The target is the tRNA threonylcarbamoyladenosine biosynthesis protein TsaE from an Omnitrophica bacterium.

Target sequence: MIFVSHSERQTRMLAKKIAALLKLGDIICLTGDLGSGKTVFTKGIAWGLGIAPEKIVSPTFVLLRQYEQSRIPLFHFDLYRVAHSRQISEVGYEEYMFDAGVTVVEWAERLGVLMPESYLKISLRIVSDKSRALTFTARGNRYSALLRQLHAIIKP

Starting minibinder: MSELERAYAEYKKGFFAMLKVFRDPARKLRKRIAKLEREIAAGAPGAAEKGEEVARLRGEIAVYQSILFPALDVLVEMAKRVEAEQRRRARQ

Backbone model:
Amino acid sequence: MIFVSHSERQTRMLAKKIAALLKLGDIICLTGDLGSGKTVFTKGIAWGLGIAPEKIVSPTFVLLRQYEQSRIPLFHFDLYRVAHSRQISEVGYEEYMFDAGVTVVEWAERLGVLMPESYLKISLRIVSDKSRALTFTARGNRYSALLRQLHAIIKP
Amino acid sequence: MSELERAYAEYKKGFFAMLKVFRDPARKLRKRIAKLEREIAAGAPGAAEKGEEVARLRGEIAVYQSILFPALDVLVEMAKRVEAEQRRRARQ
Repeated sequence: MIFVSHSERQTRMLAKKIAALLKLGDIICLTGDLGSGKTVFTKGIAWGLGIAPEKIVSPTFVLLRQYEQSRIPLFHFDLYRVAHSRQISEVGYEEYMFDAGVTVVEWAERLGVLMPESYLKISLRIVSDKSRALTFTARGNRYSALLRQLHAIIKP
Repeated sequence: MSELERAYAEYKKGFFAMLKVFRDPARKLRKRIAKLEREIAAGAPGAAEKGEEVARLRGEIAVYQSILFPALDVLVEMAKRVEAEQRRRARQ
């Protein structure tokens, strides 16, 4: 599924709609270049979980920020500076991958062997100054069903 | 699928099963540490005893990591071998 967003607001609104469908243990993998909107998307997820979007800051240096004052806890990873899988395990990534909350991973391609068997992947590509193409890839039955629900919601 | 790719897939499944076993204990330890550290920072009574408990709990996490990190190293090495084999086959 491909969605073309023409503003940060559209990106946040789409992410908010997705957040309404999320459950404990859901993992969202974000990929795309700097400035592609990964953090904007994460703010939309947070908004849909009941977290003020302005509280979201990408944890580029600390790798992980946790938000537990929400409908479902949000675990926000940013792997931009990761060179080795052990760095990810040192912050306790395994604690967040199953059913403790919703996990959003920026720069998820850096997970390597720690990529779970099931996830929703969103690749953000810069199309123009204000436009982004969001490509959705589901891995596993849970996320295929999630995509079908989302597709039904955003169709005219 | 080659024998190496199959072995990697099976090892990866076992590795993730191990992660699931560690998840709840590890999360409990880190939450307890975080609570104690906040109490110490807030000037709560018993700071020395709380600090000793933090050190003990961090030692328990280190035990989990002493099992996890060698297993992760093996997984990384197997992945490298699978990738090299796939590249070799793609050149044929």

Every structure and effect described here is predicted by computer rather than measured.

We begin with R30T. R30, on the binder's first helix, lies against the target's E95 and forms a salt bridge with it. The mutant is probably a far worse binder, and it cannot be placed on the target with any confidence. Threonine is short and uncharged, so we can infer that this position needs arginine's reach, its charge, or both.

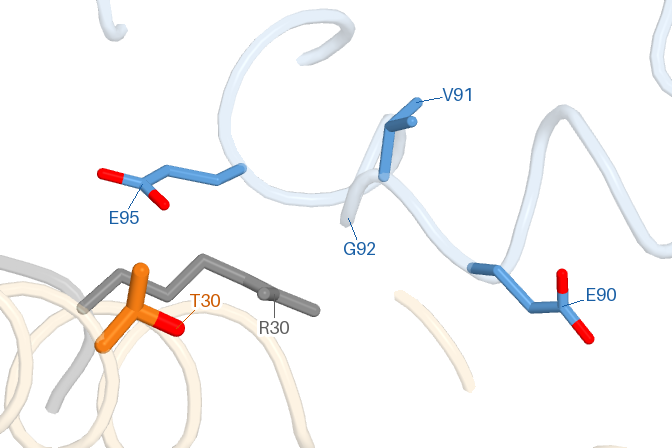
R30T near the target's E90, V91, G92 and E95, with the old side chain gray, the new one orange and target residues blue. Each close-up shows one of several predicted models, with close polar atoms joined by dashes; the text goes by what most predictions agree on, which may be fewer bonds.

The starting design remains our parent, the best design so far, and the next mutant is F16D+K20L+R30F. The binder's F16 rests on the target's M97, L114, M115 and P116, K20 leans on F98, and R30 pairs with E95. With these mutations in place, the binder appears to fall far short of the parent. Again, no reliable binding mode emerges. Aspartate should suit a hydrophobic patch poorly, and phenylalanine cannot form a salt bridge, but we can't apportion the blame.

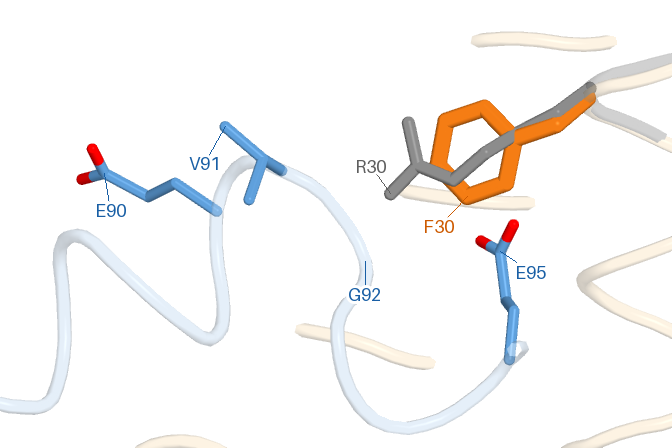
R30F, with the mutant superimposed on the parent's pose, near the target's E90, V91, G92 and E95.

Now take K12Y+L19N+L68T. K12 hydrogen-bonds to the backbone of the target's M115, and L19 sits against its E94 and F98. L68, on the second helix, only grazes its S89 and E94. The predicted effect on binding is unfavorable. Y12 keeps the hydrogen bond and also reaches the target's E117, but N19 loses F98 and T68 makes no lasting contact. The binder's F16 trades M115 and P116 for F98. Thinner hydrophobic contact may be the cost, though no mutation is isolated.

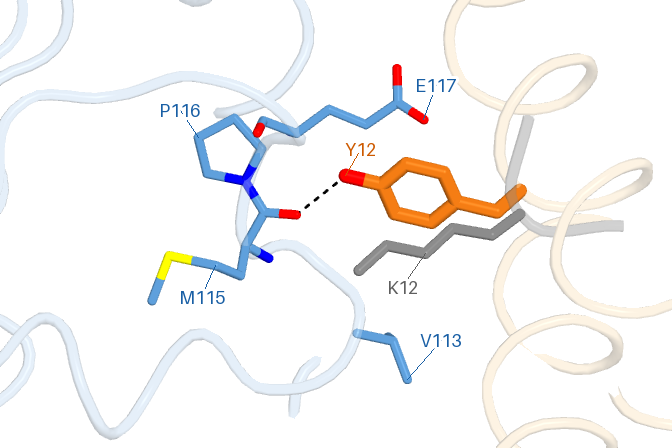
K12Y beside the target's V113, M115, P116 and E117.

K13R changes a residue that just brushes the target's E117. The substitution is predicted to be about neutral for affinity, so the parent stays. Arginine brushes E117 just as lightly, as we might expect of a conservative swap at the rim. The binder's F16 and R23 pick up contacts with F98, to no evident benefit.

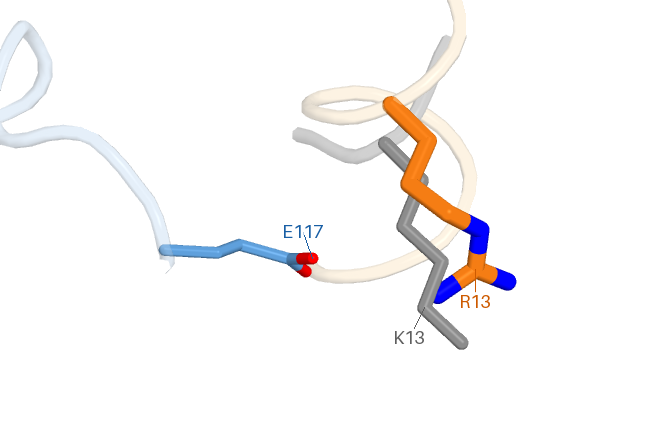
K13R and the target's E117.

In R23F+A26N, we replace an arginine that lies along the target's E94, E95 and F98 and pairs with D99, and an alanine that touches E95. Relative to the parent, the modelled interaction is weaker. F23 keeps E95 and F98 but gives up E94 and the salt bridge, while N26 still touches only E95. Removing positive charge from such an acidic stretch is a plausible cause, although the asparagine could contribute.

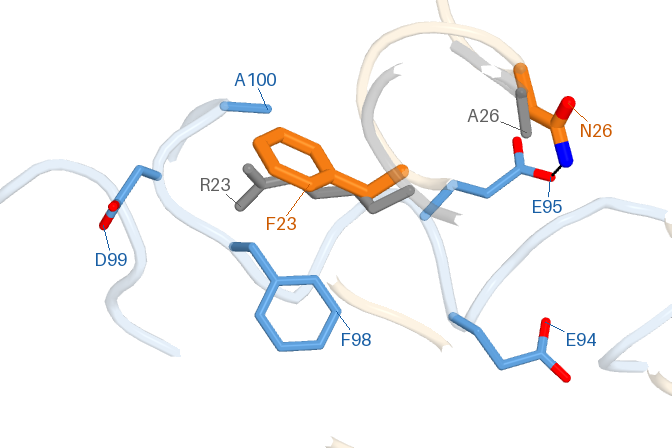
R23F+A26N facing the target's E94, E95, F98, D99 and A100.

Next comes A26K, at that same alanine beside the target's E95. It seems to enhance predicted affinity, and it becomes the parent. The lysine keeps the contact with E95 and forms salt bridges with both E94 and E95, while the binder's Q65 gains a hydrogen bond to the target's S89. A long, positive side chain likely makes use of acids that alanine left without a partner here.

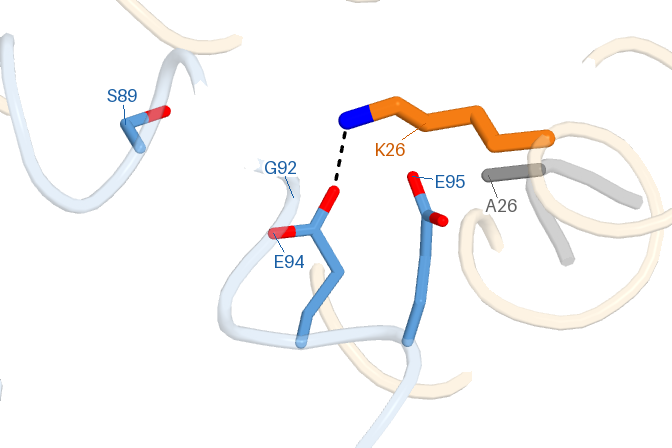
A26K with the target's S89, G92, E94 and E95.

L19M+F69L alters both helices. In this parent, L19 touches the target's E94, and F69 lies on its R86 and E90. This is probably a better binder, and both mutations are carried forward. M19 reaches F98 and L114 as well as E94, while L69 keeps only R86. Flexible methionine may fit the hydrophobic patch more fully, but we can't separate its effect from that of the smaller residue at 69.

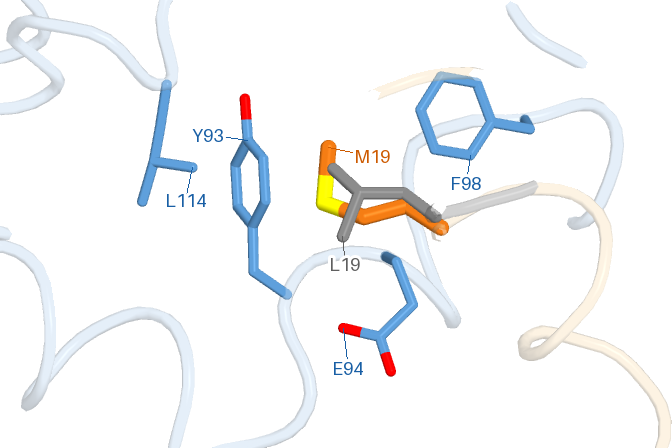
L19M among the target's Y93, E94, F98 and L114.

K12F returns to the lysine that bonds to the backbone of the target's M115. With it in place, the binder is predicted to underperform the parent by a wide margin. F12 rests on the target's E117 and loses the hydrogen bond. Nearby, the binder's F16 lets go of P116, and M19 of F98 and L114. The earlier tyrosine mutant kept that bond yet also lost hydrophobic contacts, so a ring here may unsettle its neighbors, besides removing the charge.

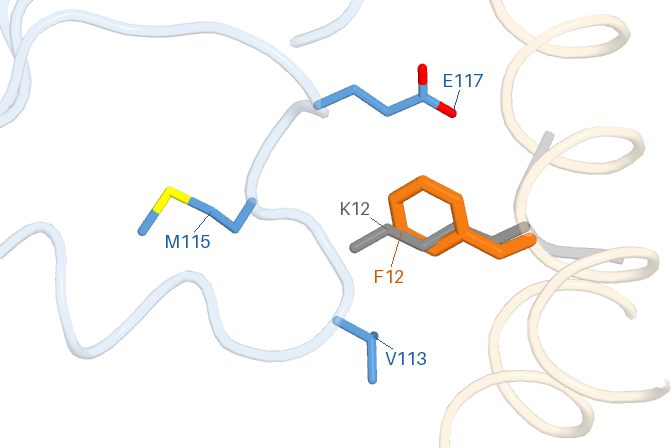
K12F beside the target's V113, M115 and E117.

Consider K20H+V54A. K20 leans on the target's F98, and V54, on the second helix, has no persistent contact with the target. The computed verdict on binding is roughly neutral, and we keep the parent. Neither new residue holds a contact, which suggests that lysine's touch on F98 is dispensable.

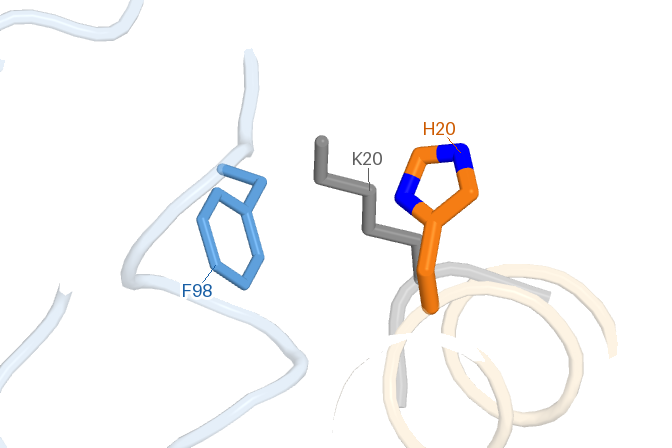
K20H and the target's F98.

K26H replaces the lysine that bridges the target's E94 and E95. The substitution is predicted to reduce affinity. Histidine offers a hydrogen bond to E94, but the salt bridges at this position disappear, as do the binder's M19 contact with L114 and Q65 bond to S89. R23 regains its pairing with D99, evidently without making up the difference. Like alanine and asparagine, histidine is shorter than lysine and largely uncharged, which points to length and charge as what counts here.

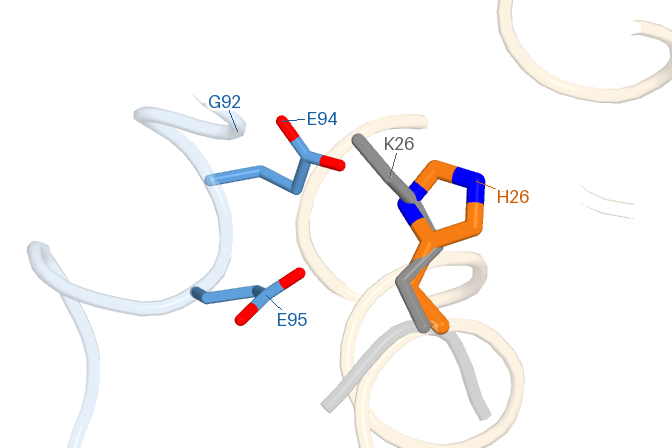
K26H near the target's G92, E94 and E95.

We turn to Y8L+D73W+L75H. The binder's Y8 skims the target's V113, D73 forms a salt bridge with R86, and L75 sits against V113. Relative to the parent, the predicted interaction is much weaker. L8 and W73 make no sustained contact, H75 still touches V113, and the binder's Q65 loses its bond to S89. The missing salt bridge and a more polar neighbor for V113 are both reasonable suspects.

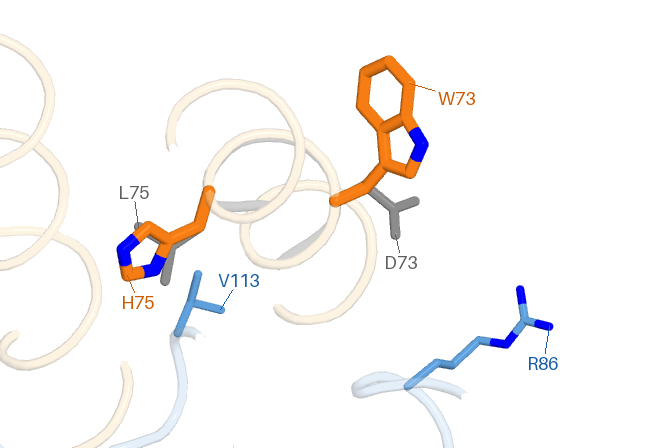
D73W and L75H with the target's R86 and V113.

In K20H+D24T+A79L, K20 again starts on the target's F98, D24 has no stable contact, and A79 hardly reaches V113. The combination seems to improve modelled affinity, and it becomes the parent. H20 now rests on F98, T24 stays clear of the target, and L79 settles against V113, as does Y8. The binder's R23 pairs with D99 but loses E95 and its backbone bond to F98, and F15 leaves L114. Leucine may cover V113 better, and threonine removes a negative charge that began near the target's D99. Since K20H was part of a neutral mutant, these are the likelier explanations, but neither is tested alone.

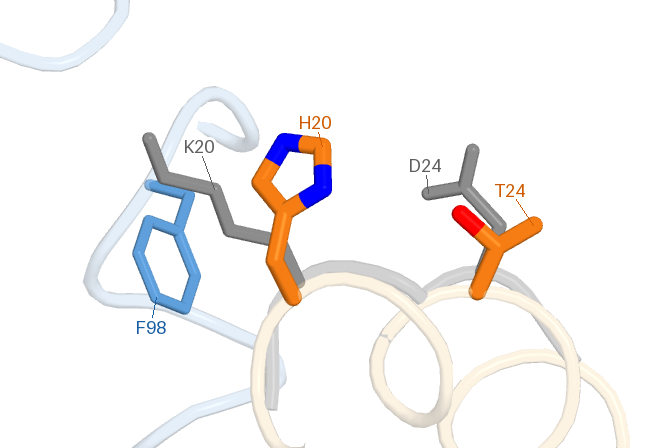
K20H and D24T, with the target's F98.

V54A+V63P+V74E changes second-helix valines that have no regular contact with the target. The mutant is probably a far worse binder. The new residues make no steady contacts either, yet the binder's M19 loses the target's L114, and Q65 loses S89. The effect looks indirect: proline tends to break helices, and could distort this one.

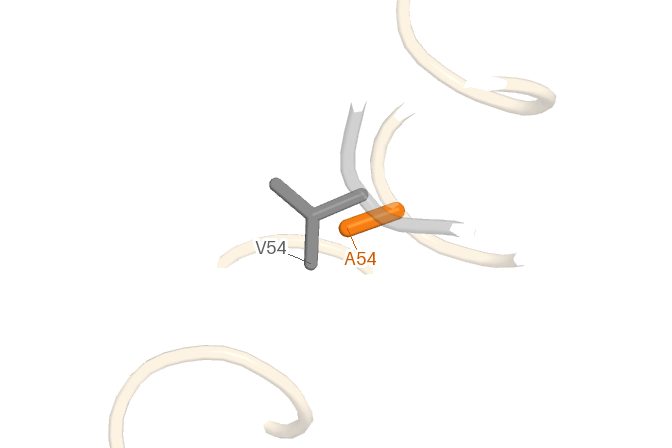
V54A, with the parent superimposed on the mutant's pose and no target residue near enough to draw.

Now we take V74E by itself, again replacing a valine that doesn't engage the target. With it in place, the binder appears to roughly match the parent in predicted binding. The glutamate finds no partner on the target, so this mutation alone doesn't explain the previous drop.

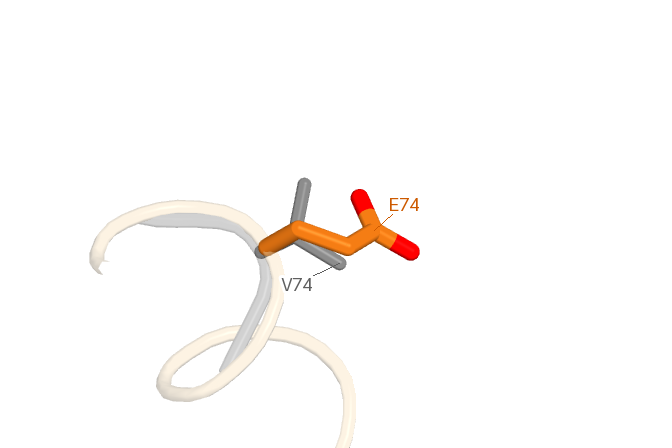
V74E, with no target residue close enough to show.

V54A+V74E pairs mutations at two of those noncontacting valines. The predicted effect on binding is about neutral, and the parent stands. Neither new residue engages the target, and the interface shifts only a little around the target's R86 and S89. This mutant differs from V54A+V63P+V74E only by the proline, which implicates V63P in that large loss, presumably through helix geometry.

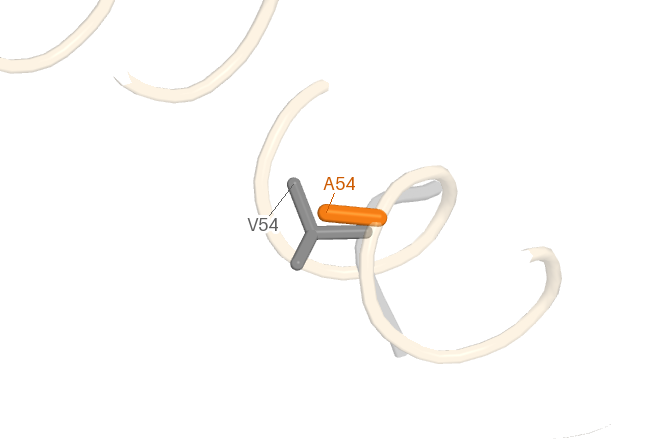
V54A, with no target residue within drawing range.

The best design overall carries L19M+K20H+D24T+A26K+F69L+A79L. It is predicted to bind far better than the starting design, with a confidently modelled interface.

Final sequence: MSELERAYAEYKKGFFAMMHVFRTPKRKLRKRIAKLEREIAAGAPGAAEKGEEVARLRGEIAVYQSILLPALDVLVEMLKRVEAEQRRRARQ

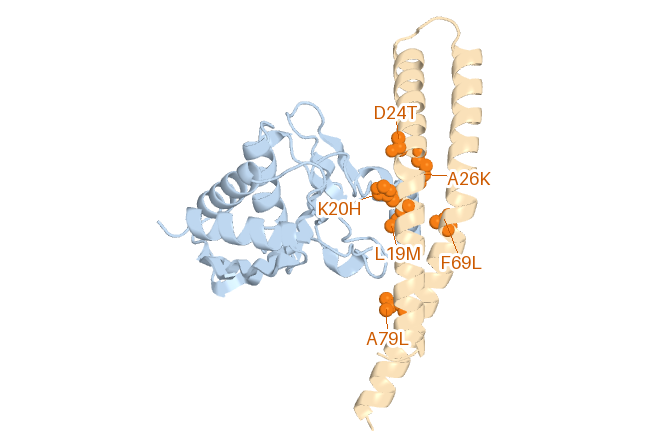
The final complex, with the target pale blue, the binder pale orange and side chains that differ from the start as orange spheres.

So what does this target want? The predictions favor long, positive side chains along the binder's first helix, facing the target's acids. The clearest cases are R30 at E95 and K26 at E94 and E95, accompanied by R23 at D99 and R27 at E68. They also favor keeping K12, which bonds to the backbone of the target's V113 and M115.

Beside those charges, the favored design uses F16 and M19 to cover the target's hydrophobic patch around M97, F98, L114 and P116, and surrounds V113 with Y8, L75, V76 and L79. The binder's L69, L72 and D73 meet the target's R86, with the aspartate supplying the opposite charge. Most of these assignments rest on contacts and combined mutations, so they are less certain.

Binder positions 13, 20, 54 and 74 tolerate the changes tried. The predictions argue against short or uncharged residues at 26 and 30, rings at 12, polar replacements in the hydrophobic patches, and proline within the second helix, even where it doesn't touch the target.